Biochemist: The site mixes charged side chains with small hydrophobic ones, mostly on helices, so a binder has to cover the greasy patches without stranding a charge. What are the sequences?

The target, a DUF3263 domain-containing protein from an uncultured Corynebacterium species: MDVGGGADRDLTLRMLDFERRWATAVRRGPREAGRREEAIRAEFGMGAVRYHQLLNRLLDTPEAEAADPVTVHRLQRLRDA

The starting design, a 78-residue minibinder: SKRRKIKKFARKLKRKLRRLGMPYEIDVFPLSEDLYALLLVDEDDGSEKIVYVPAEDLKPGNTITINIKGKKIKVTVD

This is the structural model for those sequences.
């Protein structure tokens, strides 16, 4: 069981919302990716490596799929391309 | 494939760092079709670094310079 309560669901929703908001900006290149990295630390209190490890894990959960299938499928397609 | 190219580069970078006494775990996260993030974790002290690599930089013969712990690490794309 990968859902331990409201806090885990809240983190999942916040991360997917973050990815949705930043999807277009990262296409502009490394400068915008650096700004995204700063935003990760500000919004989640963690470094980018830890954030992406968590994001990788959540992409394969049914909870993430149900919550934001468009964002999840976009990221899965990039991973699998 | 683009995924194959960046994974090949990540393995080459990892091997070079290990030869220099800097053992890192390296994972790949694609941020877009044109930009990859390399997720570096120092195996000895746990320190973390993210390196952004544009897909266009992965042309054979190109040399990518990465700054890690005050050192410039040069890796030529195969």

Structural biologist: Every structure and effect here is predicted by a model, with no binding measurements behind it. The binder lays the strands of a sheet against the target's helices, while Arg3, on its own helix, reaches the target's last residue, Ala81. Each mutant is compared with the baseline, the best design up to that point.

Biochemist: What does D42S do, in the binder's second strand?

Structural biologist: It is computed to be neutral, so the baseline stays. Neither aspartate nor serine keeps in touch with the target, and the lost charge seems to matter little.

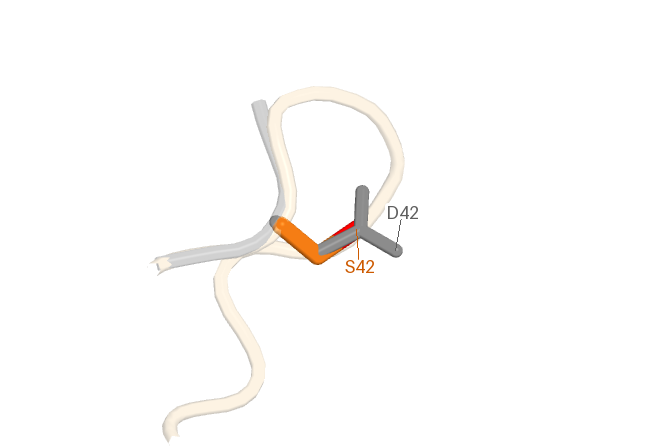
Close-up of D42S, with no target residue near enough to draw; close-ups show the old side chain in gray, the new in orange and target residues in blue. In every panel, a dashed line is a polar contact in that particular model; the text follows the consensus of the predictions, so the two can differ.

Biochemist: And I50V, in the third strand?

Structural biologist: That mutant outperforms in silico and becomes the baseline. Isoleucine touches the target's Glu37 and Ala48, whereas valine here touches only Glu37, and the binder's Tyr52 now also rests against that glutamate. Valine keeps the beta branching that suits a strand, and being a carbon smaller may let its neighbor settle closer.

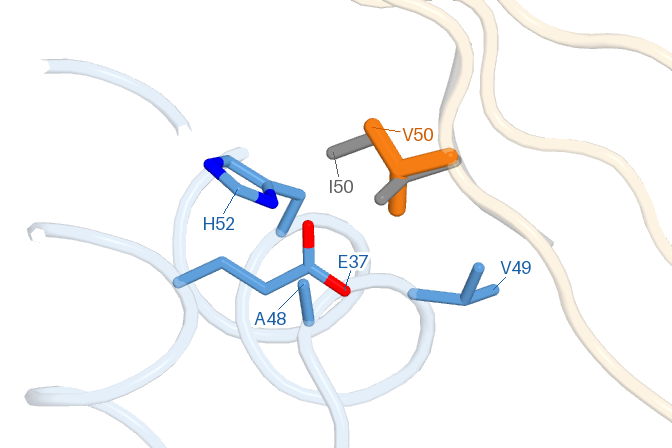
I50V with target Glu37, Ala48, Val49 and His52.

Biochemist: What about L20A, in the first helix?

Structural biologist: The prediction is essentially unchanged, and Leu20 stays. Both side chains sit away from the interface.

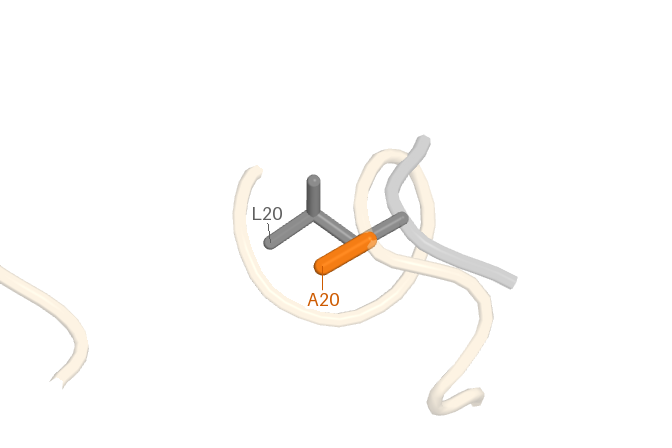
L20A, with no target residue close enough to show.

Biochemist: E56K reverses a charge in a loop. What follows?

Structural biologist: It performs about the same in silico and is not kept. Neither charge has a lasting partner on the target.

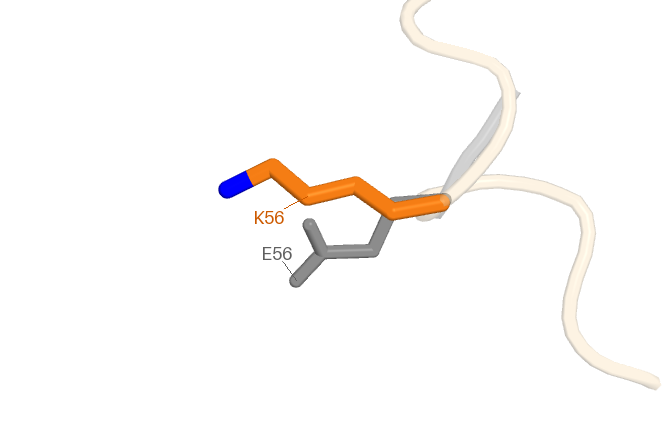
E56K, with no target residue within drawing range.

Biochemist: How does L31M fare, in the first strand?

Structural biologist: It is expected to be a much weaker binder. Leucine sits against the target's Val26, and methionine keeps that contact while extending to Arg36. However, the binder's Tyr52 loses its packing with target Pro30 and Glu37, so the longer chain may unsettle the surrounding fit.

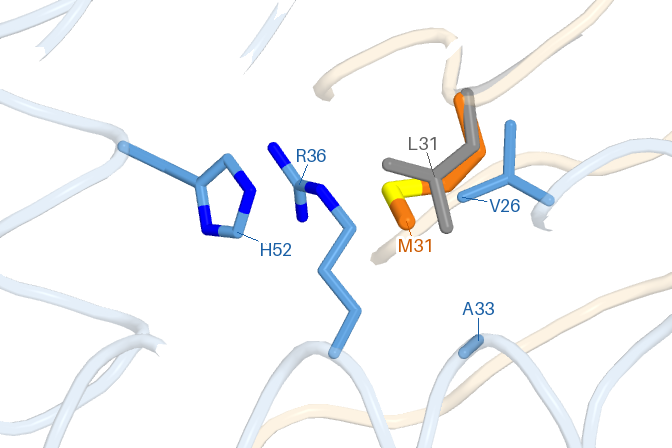
L31M with target Val26, Ala33, Arg36 and His52.

Biochemist: And L39V, in the second strand?

Structural biologist: The mutation is computed to be strongly unfavorable. Leucine spans the target's Val49 and His52, but valine reaches only Val49. The missing length probably leaves a gap beside the histidine ring.

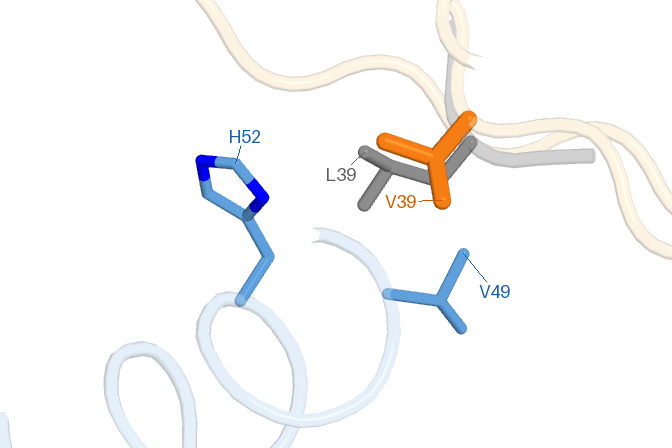
L39V with target Val49 and His52.

Biochemist: What happens with L31F?

Structural biologist: It underperforms badly in silico. The ring adds target Ala33 and Arg36 to leucine's Val26 contact, yet binder Arg3, Phe29 and Leu35 let go of target Ala81, Asn56 and Pro30, respectively. I infer that the bulk gains local contact at the expense of the wider fit.

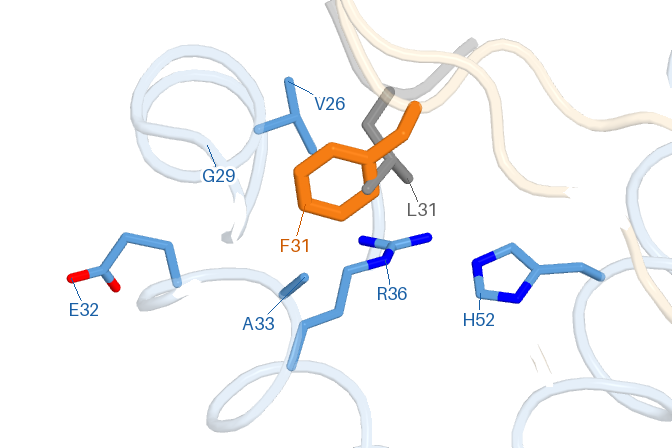
L31F with target Val26, Gly29, Glu32, Ala33, Arg36 and His52.

Biochemist: What of L35M, in the second strand?

Structural biologist: Much weaker binding is predicted. Methionine meets the target's Gly29 and Pro30 just as leucine does, so its own contacts don't explain the drop. The losses are nearby, where binder Val50 leaves target Glu37 and binder Tyr52 leaves target Pro30.

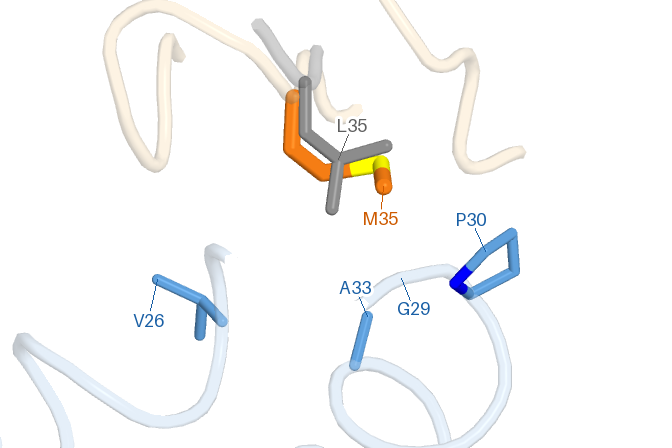
L35M with target Val26, Gly29, Pro30 and Ala33.

Biochemist: And F29M, in the first strand?

Structural biologist: That is computed to be unfavorable, so Phe29 stays. Phenylalanine covers the target's His52, Leu55 and Asn56, and methionine misses the asparagine. A broad, rigid ring probably fits this stretch of helix better than a flexible chain.

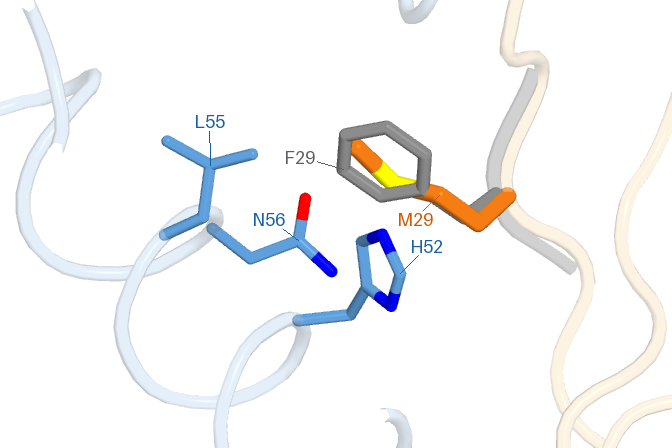
F29M with target His52, Leu55 and Asn56.

Biochemist: How about L35K?

Structural biologist: This mutant is expected to bind far more weakly. Lysine gives up leucine's contacts with target Gly29 and Pro30, and the binder moves to a different position. Binder Arg3 loses its hydrogen bond to the target's Arg79 backbone and its contact with Ala81, while binder Phe29 leaves target Asn56. Taken with methionine, this suggests that the glycine-proline patch prefers a branched hydrophobic group.

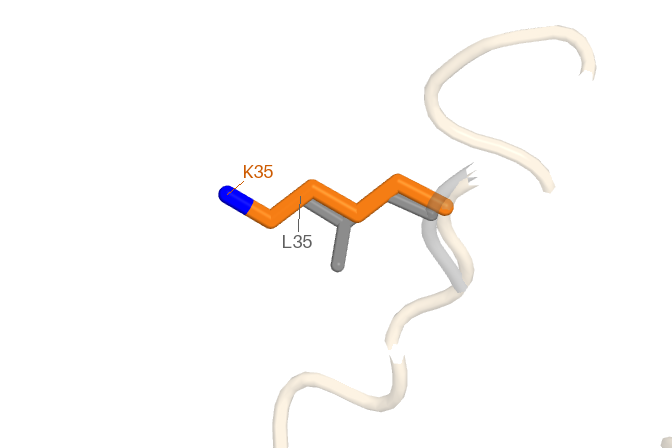
L35K, with the old binder overlaid on the new pose and no target residue near enough to draw.

Biochemist: What does Y52I do, in the third strand?

Structural biologist: In silico, it underperforms by a wide margin. Tyrosine lies against target Pro30, Ala33 and Glu37, hydrogen bonding to Glu37 and the Ala33 backbone. Isoleucine still touches the proline and alanine, but its side chain cannot hydrogen bond, a likely source of the cost. Contacts also rearrange across the sheet: binder Leu31 trades target Val26 for Arg36, and binder Val41 replaces Leu39 against target Val49.

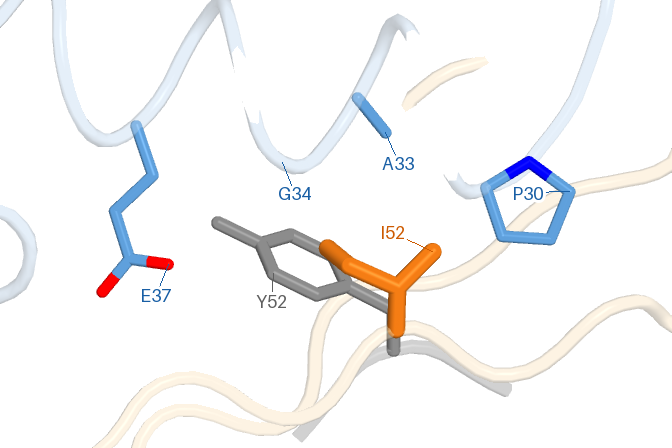
Y52I with target Pro30, Ala33, Gly34 and Glu37.

Biochemist: And L31Q?

Structural biologist: It is computed to be highly unfavorable. Where leucine rests firmly on target Val26, glutamine only grazes Val26, Arg36, His52 and Leu78. Binder Arg3 swaps its earlier contacts for a backbone hydrogen bond with target Ala81, and binder Val28 bonds to target Asn56 as Phe29 leaves it. With longer, bulkier and polar replacements all faring poorly, position 31 appears to need both leucine's shape and its hydrophobicity.

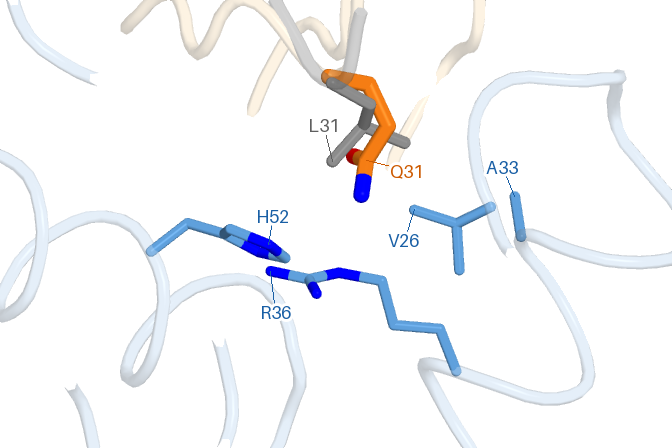
L31Q with target Val26, Ala33, Arg36 and His52.

Biochemist: What about R3M, in the first helix?

Structural biologist: Predicted binding is about level, and Arg3 is retained. Methionine replaces the hydrogen bond to the target's Arg79 backbone with packing against that residue, and still touches Ala81. That may be a roughly even trade, although binder Tyr52 and Pro54 lose packing with target Glu37 and Pro30, respectively.

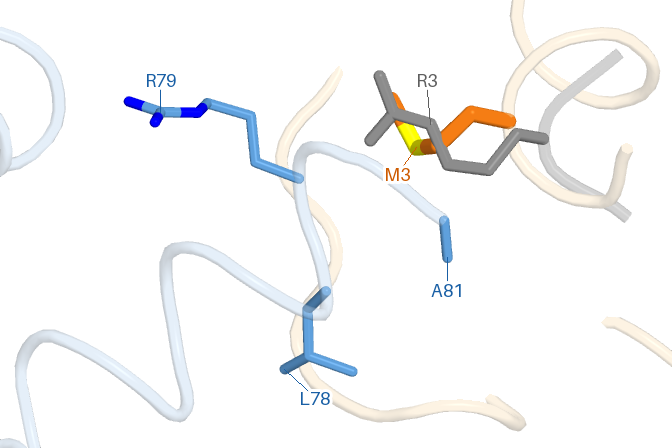
R3M with target Leu78, Arg79 and Ala81.

Biochemist: And T63I, in the fourth strand?

Structural biologist: It makes no real computed difference and is not adopted. Neither residue engages the target. Binder Val50 slips off target Glu37, apparently at little cost.

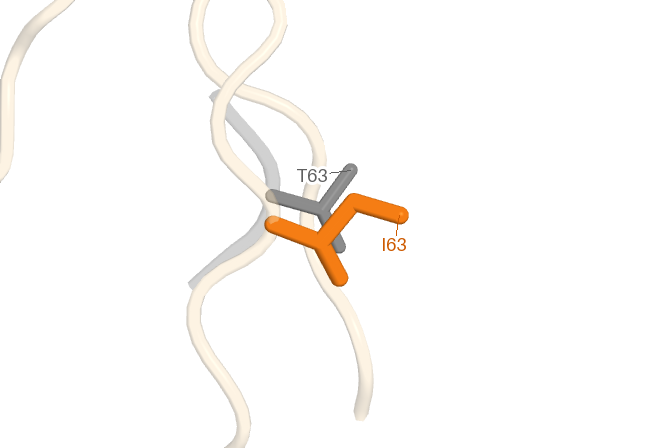
T63I, with no target residue close enough to appear.

Biochemist: What comes of P30A, in the binder's first strand?

Structural biologist: It is expected to be a stronger binder, and becomes the baseline with Val50 retained. Alanine touches the target's Leu78, as proline does. The differences lie elsewhere: binder Arg3 exchanges its old contacts for a salt bridge with target Asp80 and a backbone-to-backbone hydrogen bond with Ala81. The binder's Val28 backbone also bonds to target Asn56, which Phe29 releases.

Biochemist: Why would alanine do that?

Structural biologist: Proline restricts the backbone, so a small residue without its ring may let the strand settle differently. The new hydrogen bonds alone can't be the explanation, because L31Q has them too. The salt bridge, together with an intact Leu31, may be what counts.

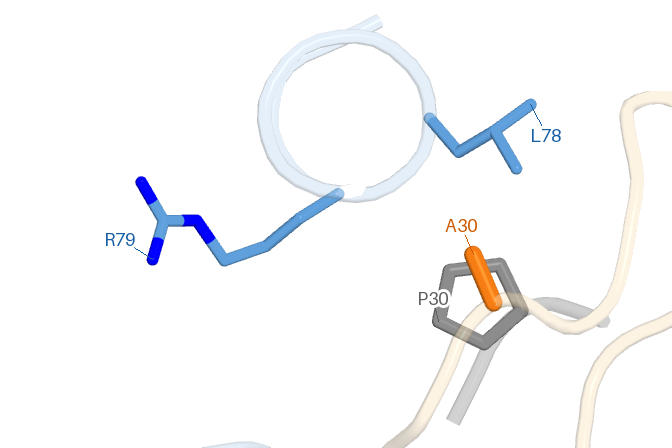
P30A with target Leu78 and Arg79.

Biochemist: How does A30W compare?

Structural biologist: It underperforms the baseline in silico. Tryptophan reaches target Arg79 as well as Leu78, and binder Val50 picks up target Val49. But binder Arg3 loses both the Asp80 salt bridge and the Ala81 hydrogen bond, so the large ring may hold the target's tail out of reach.

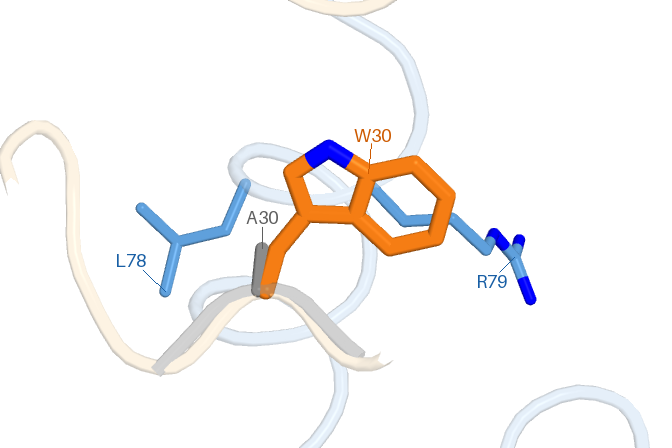
A30W with target Leu78 and Arg79.

Biochemist: And Y52R?

Structural biologist: Weaker binding is expected. Arginine forms a salt bridge with target Glu37, but gives up tyrosine's packing against Ala33 and Glu37. Binder Val50 regains Glu37, while binder Leu31 loses the target Arg36 contact it has in this baseline. Isoleucine offers packing and arginine a polar partner, whereas this spot seems to want both.

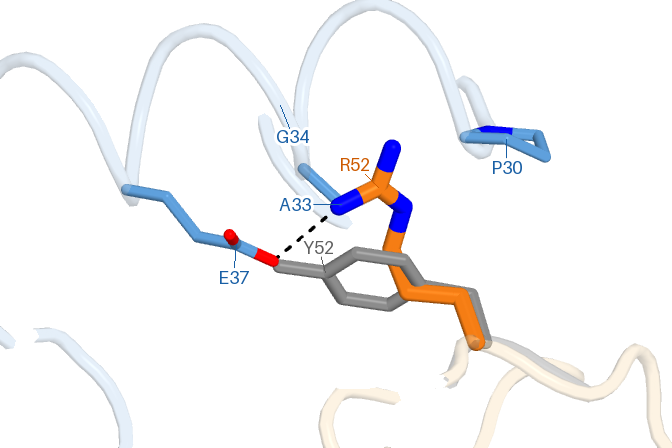
Y52R with target Pro30, Ala33, Gly34 and Glu37.

Biochemist: What does R3L do?

Structural biologist: The mutation is computed to be unfavorable. Leucine lies against target Asp80 and Ala81 without arginine's salt bridge or backbone hydrogen bond. Some packing returns elsewhere, but binder Val28 loses its bond to target Asn56, and binder Leu31 leaves target Arg36. Methionine is tolerated here in the earlier baseline, which lacks the salt bridge, so arginine may matter more once it pairs with Asp80.

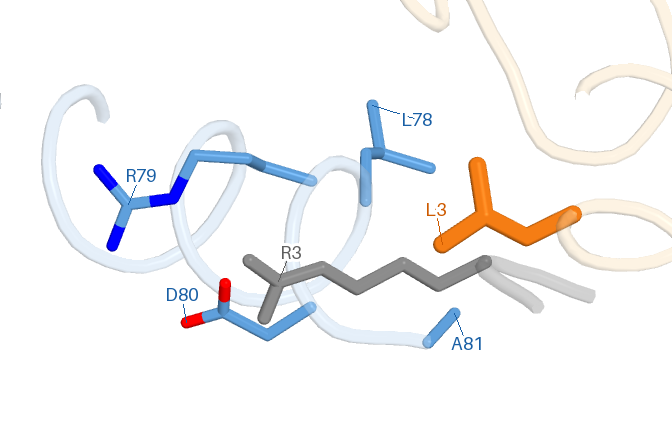
R3L with target Leu78, Arg79, Asp80 and Ala81.

Biochemist: Which design is best overall?

Structural biologist: The one carrying I50V and P30A. It far outperforms the starting design in silico, and its interface is predicted with confidence.

Its sequence: SKRRKIKKFARKLKRKLRRLGMPYEIDVFALSEDLYALLLVDEDDGSEKVVYVPAEDLKPGNTITINIKGKKIKVTVD

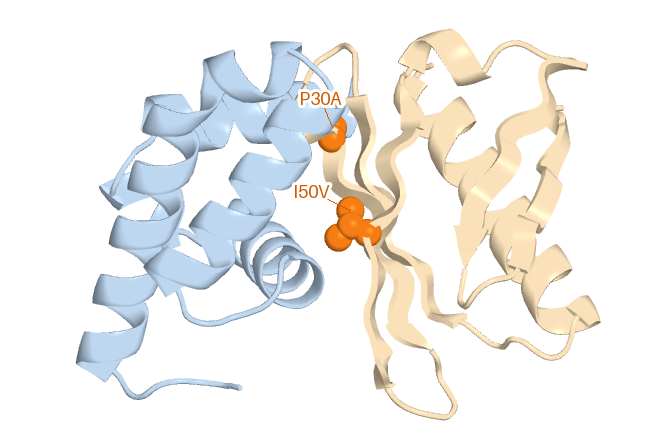
The whole final complex, with the target in pale blue, the binder in pale orange and side chains that differ from the start as orange spheres.

Biochemist: So what does this target want from a binder?

Structural biologist: The predictions favor closely fitted hydrophobic side chains on the sheet: Leu31 against target Val26 and Arg36, Leu39 across target Val49 and His52, and aromatic Phe29 over target His52 and Leu55. They also favor leucine at binder position 35, although it makes no steady contact in the final model. Small residues suit binder positions 30 and 50, with alanine by target Leu78 and valine ending up by target Ala48.

For polar anchors, they favor binder Tyr52, which both packs against and hydrogen bonds to target Glu37, and binder Arg3, paired with target Asp80. The binder's Val28 backbone adds a bond to target Asn56. They disfavor extra bulk at binder positions 30 and 31, a shorter chain at 39, methionine at 29, 31 or 35, glutamine at 31, lysine at 35, and any replacement at 52 that supplies only packing or only charge.